Engineer: The target is a putative methyltransferase from Ilumatobacter: MPQGLRVAESPTGAGRGVFATQPFAAGDEIERCPMLIAEEGNEEELEAGAVGYVFGWGDGQTALALGYGSLYNHSYSPNATTLETKDELVITATRDIAVGEEIYINYMGTAQEGVWFEVLD

The starting nanobody, numbered sequentially along its chain, is: QVQLVESGGGLVQAGGSLTLSCVASGRTSSNYIIGWFRQAPGKEREFVAAILWSKDITNYADSVKGRFTISRDDAKNTVYLQMNSLKPEETAVYYCAAGYPGFTLSLDSRWKYWGQGTQVTVSS

Predicted complex (target, then binder):
Amino acid sequence: MPQGLRVAESPTGAGRGVFATQPFAAGDEIERCPMLIAEEGNEEELEAGAVGYVFGWGDGQTALALGYGSLYNHSYSPNATTLETKDELVITATRDIAVGEEIYINYMGTAQEGVWFEVLD
Amino acid sequence: QVQLVESGGGLVQAGGSLTLSCVASGRTSSNYIIGWFRQAPGKEREFVAAILWSKDITNYADSVKGRFTISRDDAKNTVYLQMNSLKPEETAVYYCAAGYPGFTLSLDSRWKYWGQGTQVTVSS
């Protein structure tokens, strides 16, 4: 069970969201979410079974975020960011987050101009 | 498996506008990110814009913010790129791509499916 977090209806109308039940300082790890990574060849089947919750992961894989990982709502000005490890999604505060505040991430990540690498070699 | 077909490319004067279309077809209606990339001769392919199909969430390269708009039409399974105030340096082949949503944009293989590309030429 994630510490200092609760799931509740989001006032944004996006359904449920993740809310702080303890303060977080900028740089604090909020949650380390295990990823359920689809076996090779089953990526589309996992996607079909968990419509709307699967994510791309690593080198062409598909995964489902566990813990509260799939419940964080989107903001263009988020108070948290994500880091992908081998098998975990790490949610980290980007600023101080007060008790009762909803925690947001950016679903599109950070795209840096000119940083996109070729996918066809 | 998703198939992507671009259209709408062509010749346009600098300062002009052009709308690109990307029609998606295939076996699944999963929550893809659909994006546009472009590649000028002798340059690396670069990100232009993307949309998360299910939630109308968008992202843009800094160089096109305020001038380009990405949108979708669910009934036609089509993503549009409206390009306004085009510059000669935006001459390139524009590619539609589809991938899975992700928490960070990674360099490796988020973009699994690619169209054949459509040429945009911006003359001075």

Analyst: All structures and binding outcomes here are computer predictions, not measurements.

Engineer: What does S109T in the binder's CDR3 do?

Analyst: The predicted effect is neutral, so the start remains the running best. Neither design docks reliably enough to assign contacts.

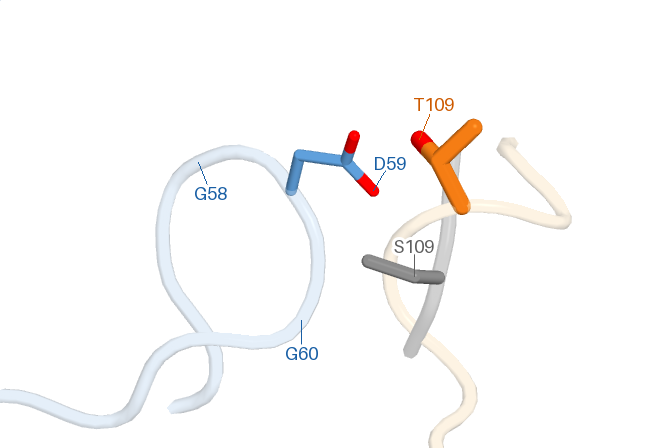
S109T beside target G58, D59 and G60, with the old side chain gray, the new one orange and target residues blue. Each close-up shows one of several predicted models, with close polar atoms joined by dashes; the discussion ignores those that don't recur across predictions.

Engineer: And F103L/Y113H, also in CDR3?

Analyst: Predicted binding is about the same. Replacing these two aromatics leaves the binder's placement uncertain.

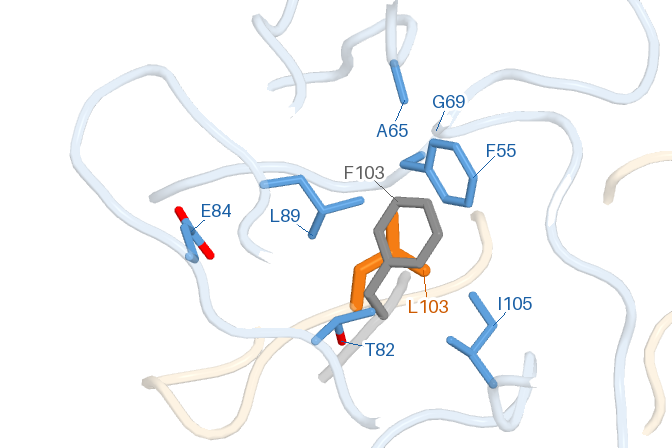
F103L with target F55, T82, E84 and L89.

Engineer: What about F103Q?

Analyst: Again the predicted effect is neutral. A polar amide in place of the ring yields no dependable pose.

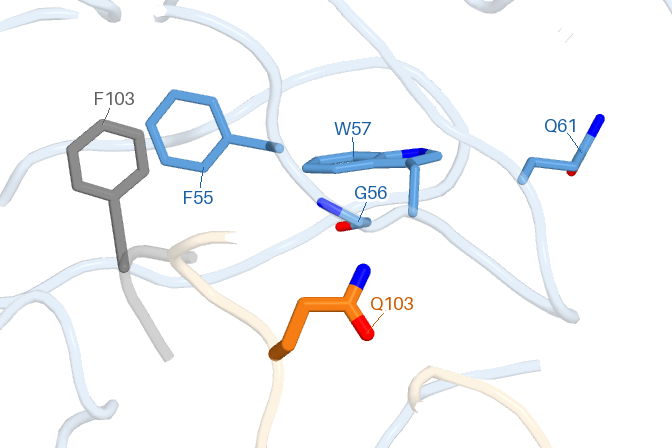
F103Q with target F55, G56 and W57, the old binder overlaid on the new pose.

Engineer: How does Y100L in CDR3 fare?

Analyst: It is predicted to bind about as well as the start, and the docking stays unresolved.

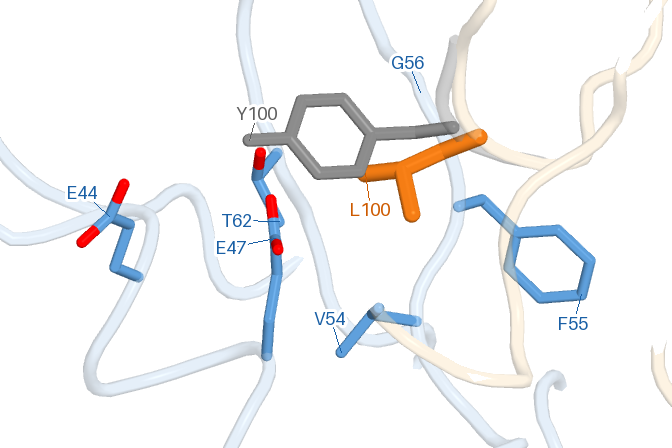
Y100L with target E44, E47, V54 and T62.

Engineer: And Y100D?

Analyst: The predicted effect is negative. An aromatic ring gives way to a small acid, but there are no trustworthy contacts to explain the loss.

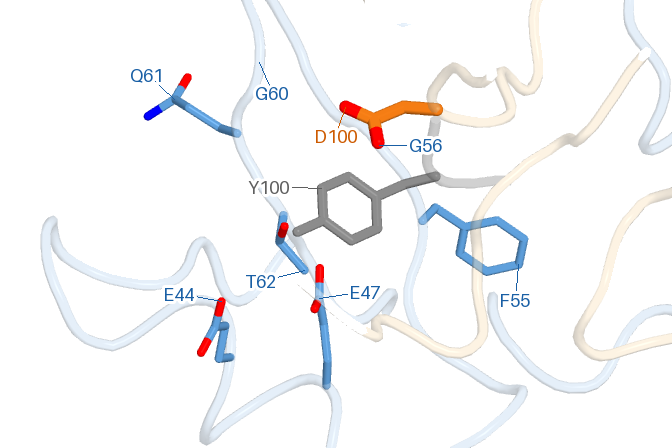
Y100D with target E44, E47 and T62.

Engineer: What happens with Y100F/S109F/R110A?

Analyst: It is predicted to bind worse, so the start stands. CDR3 loses two hydroxyls and a positive charge, and with no reliable pose the cause is unclear.

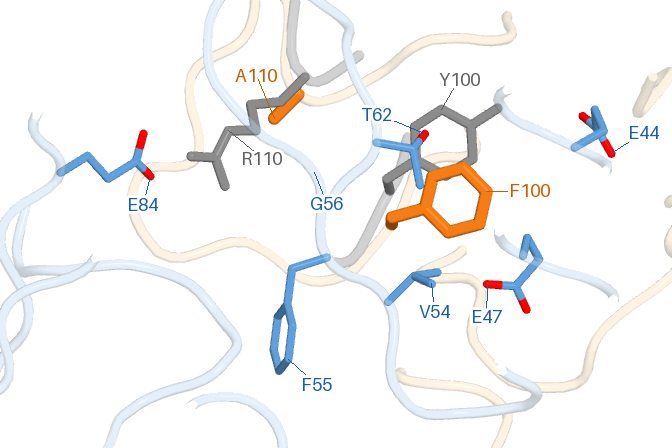
Y100F and R110A with target E44, E47 and E84.

Engineer: And N31R/F103Q/K112R, spanning CDR1 and CDR3?

Analyst: Predicted binding is essentially unchanged, and the binder still has no settled position.

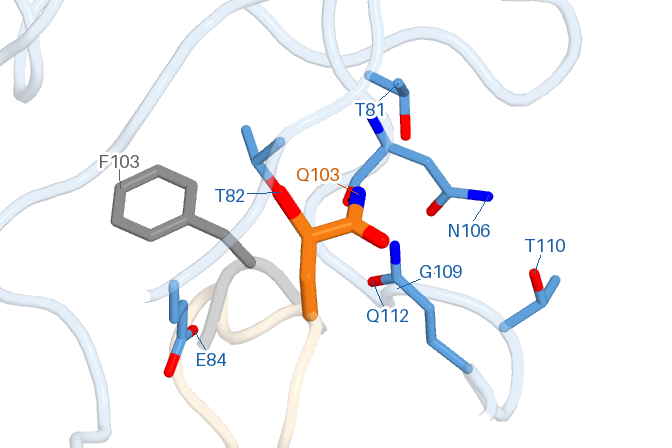
F103Q with target T81, T82 and E84.

Engineer: What about Y100W/L107K/S109T in CDR3?

Analyst: The predicted effect is positive, making this the running best, and a credible pose emerges. Binder W100 rests against target E43, E44, E47 and T62, where its broad ring may suit the glutamates' carbon stems. Binder T109 hydrogen-bonds to target D59 and pairs backbones with target G60, while binder K107 only grazes target E113. Tryptophan is a plausible contributor, since S109T alone is neutral, but no variant isolates it.

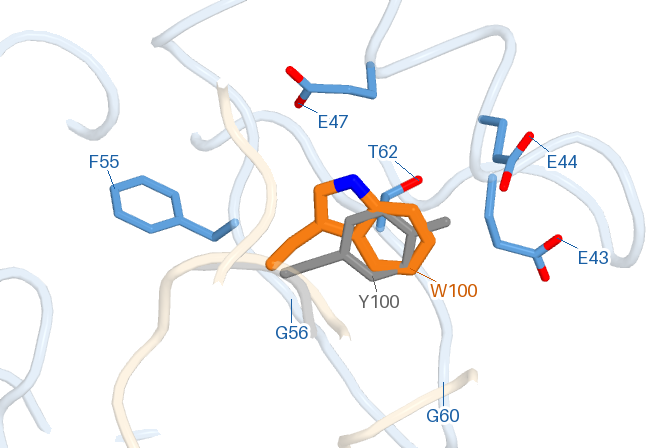
Y100W with target E43, E44, E47 and T62.

Engineer: On that background, what does F103Q/S106T/D108P do?

Analyst: It is predicted to bind better, and all three CDR3 substitutions carry forward. Binder F103 lies against target F55, T82, E84, L89 and I105; Q103 instead touches and hydrogen-bonds to T82. Binder positions 106 and 108 make no lasting contact before or after.

CDR1 also engages: T28 bonds to target E44, S29 meets target E47, and N31 bonds to the backbone of target V54. Glutamine may suit the polar site and proline may stiffen the loop, but their shares are unknown.

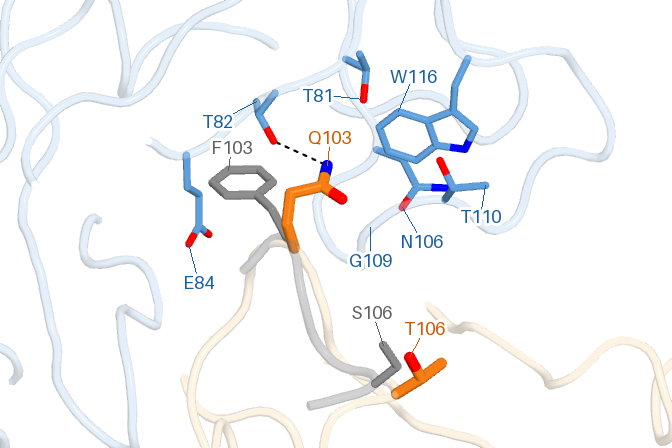
F103Q and S106T with target T82, E84, G109 and T110.

Engineer: And W53L/D56G in CDR2?

Analyst: The predicted effect is positive, and this becomes the running best. Local contacts don't explain it: before and after, binder position 53 has no stable partner and position 56 just brushes target Y76. Elsewhere, binder P101 gains contact with target Y107 and binder K112 with target E43, suggesting an indirect effect.

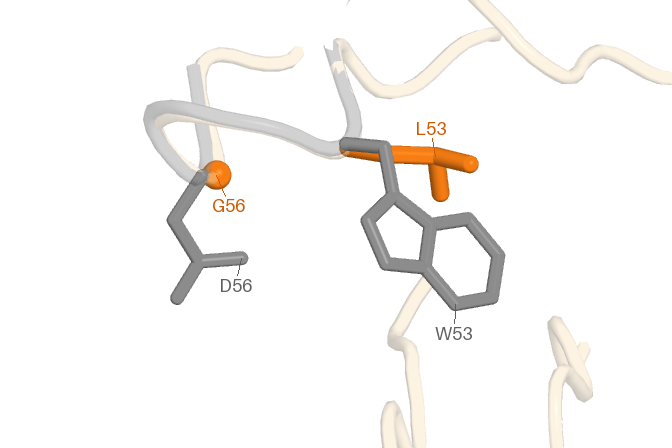
W53L and D56G, with no target residue close enough to draw.

Engineer: How does N31L/I51E/T106S, across all three CDRs, fare?

Analyst: It is predicted to bind far worse and is dropped. Binder N31 hydrogen-bonds to target E47 and touches target G52, whereas leucine holds neither. Binder S29 and Y32 also lose their bonds to target E47 and E44. Binder positions 51 and 106 remain marginal contacts, so the disrupted polar network of CDR1 is a likely, though unisolated, cause.

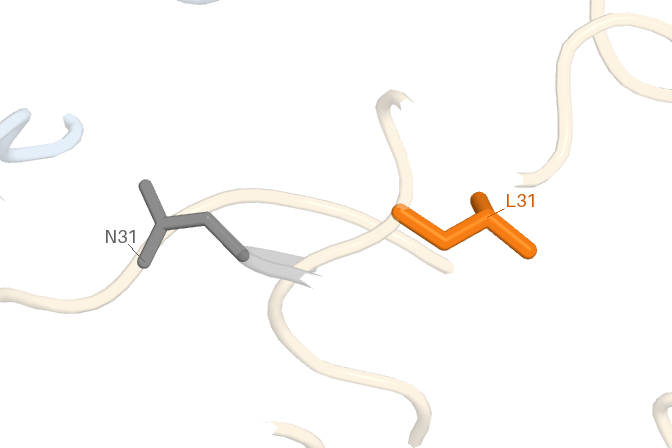
N31L, the old binder overlaid on the new pose, with no target residue close enough to draw.

Engineer: What about N59Y/L105S, in CDR2 and CDR3?

Analyst: The predicted effect is strongly negative, so neither is kept. Binder Y59 reaches target H74, Y76, M108, V115 and F117, but forfeits asparagine's hydrogen bond to the M108 backbone. Binder S105 scarcely reaches that methionine, which leucine sits against, and binder I57 loses it too. New contacts, including those with target W116, apparently cannot replace the grip around M108.

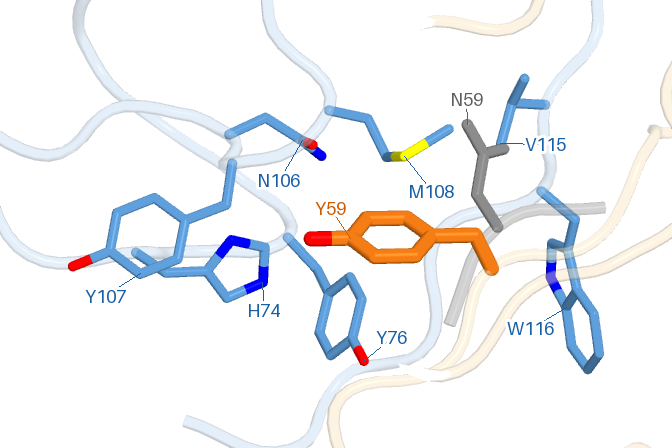
N59Y with target H74, Y76, M108 and V115.

Engineer: And T106S/Y113L?

Analyst: This pair is predicted to bind worse and is set aside. Leucine cannot make binder Y113's hydrogen bond to target E44, and binder W100 loses its contact with E44 and its bond to target E47. Binder position 106 merely shifts a glancing contact from target E113 to A111, so the lost tyrosine seems the likelier cause.

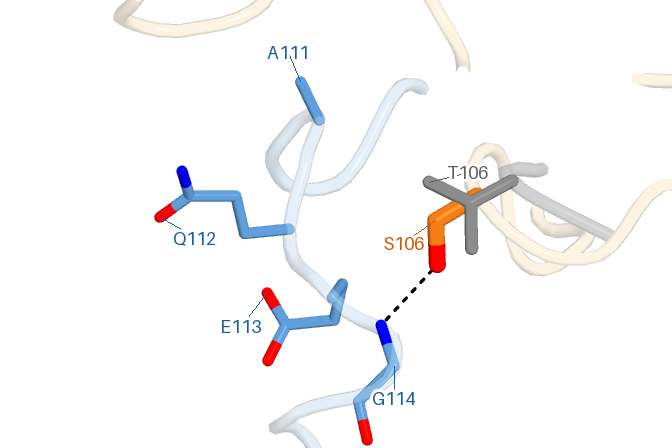
T106S with target A111, Q112 and E113.

Engineer: What does K55F/L105I/K112R, in CDR2 and CDR3, do?

Analyst: The predicted effect is neutral, leaving the running best in place. Each replacement preserves a role, which may be why: binder F55 still meets target Y107, binder I105 meets target M108, and binder R112 keeps the salt bridge to target E43. The arginine adds a bond to the backbone of target G60, while binder S29 loses packing against target E47.

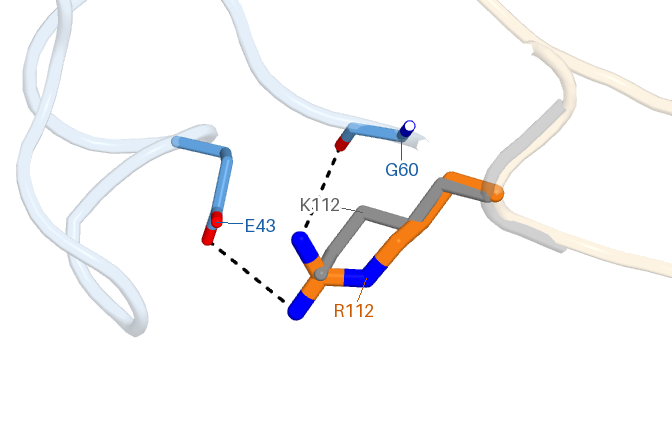
K112R with target E43 and G60.

Engineer: And T104G in CDR3?

Analyst: It is predicted to bind better and becomes the running best. The contacts don't show why: threonine skims target E113, glycine has no steady partner, and binder P101 loses contact with target Y107. Glycine may let the loop adopt a more comfortable backbone shape.

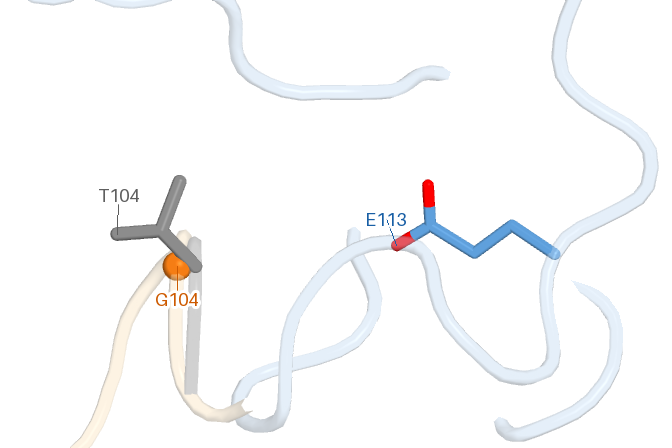
T104G with target E113.

Engineer: What about N31R alone?

Analyst: The predicted effect is negative, so asparagine stays. Arginine still touches target E47 but loses the hydrogen bonds to it and to the backbone of target V54. Binder T28, S29 and Y32 also lose contacts with target E44 or E47. A compact polar fit seems to matter more here than opposite charge.

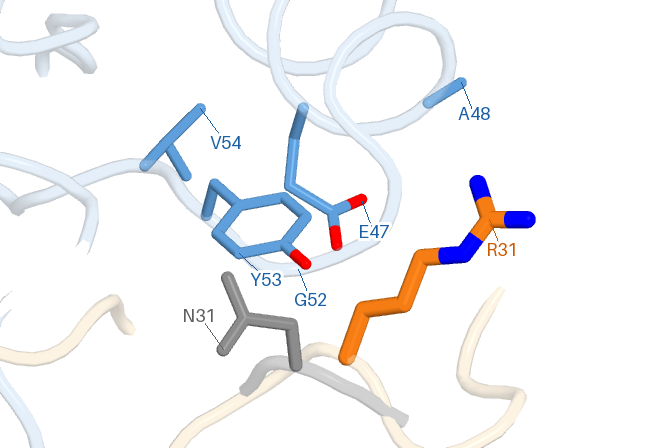
N31R with target E47, G52 and V54.

Engineer: And N31R/K55F/K112R?

Analyst: It is predicted to bind far worse and is discarded. The pose shifts, with binder R31 leaving target E47 and bonding to the backbones of target G52 and V54. Binder F55 moves from target Y107 to H74, and binder R112 forms its salt bridge with target E47 instead of E43. Binder T28 and S29 lose their hydrogen bonds. Substitutions tolerated in one combination may become costly once CDR1 is disturbed.

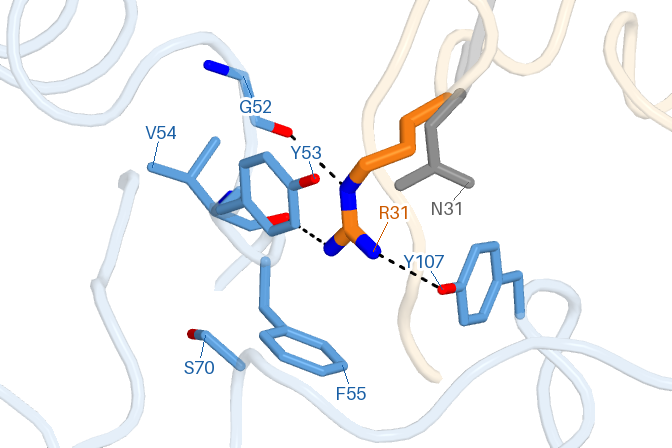
N31R with target G52, Y53, V54 and Y107, the old binder overlaid on the new pose.

Engineer: Which design is best overall?

Analyst: The one carrying W53L/D56G/Y100W/F103Q/T104G/S106T/L107K/D108P/S109T. It is predicted to bind far better than the start, with moderate confidence in its interface. Its sequence is: QVQLVESGGGLVQAGGSLTLSCVASGRTSSNYIIGWFRQAPGKEREFVAAILLSKGITNYADSVKGRFTISRDDAKNTVYLQMNSLKPEETAVYYCAAGWPGQGLTKPTRWKYWGQGTQVTVSS

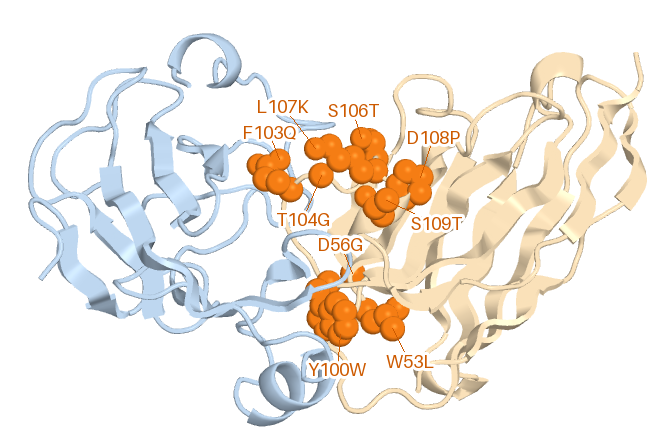
The final complex, with the target pale blue, the binder pale orange and side chains that differ from the start as orange spheres.

Engineer: What does this target want from a binder?

Analyst: At the target's acidic helix, E43, E44 and E47, the predictions favor hydrogen-bonding side chains at binder T28, S29, N31, Y32 and Y113, tryptophan at 100 and a positive charge at 112. Around target M108, they favor hydrophobic binder I33, I57 and L105, with N59 bonding to the target backbone.

In CDR3, Q103 supplies an amide for target T82, T109 a hydroxyl for target D59, and R110 a salt bridge to target E84. Binder P101 and G102 pair with the target backbone, and glycine is preferred to threonine at 104.

The predictions disfavor arginine at binder position 31 and, in the starting design, aspartate at 100. From combined substitutions only, they also caution against leucine at 31 or 113, tyrosine at 59 and serine at 105.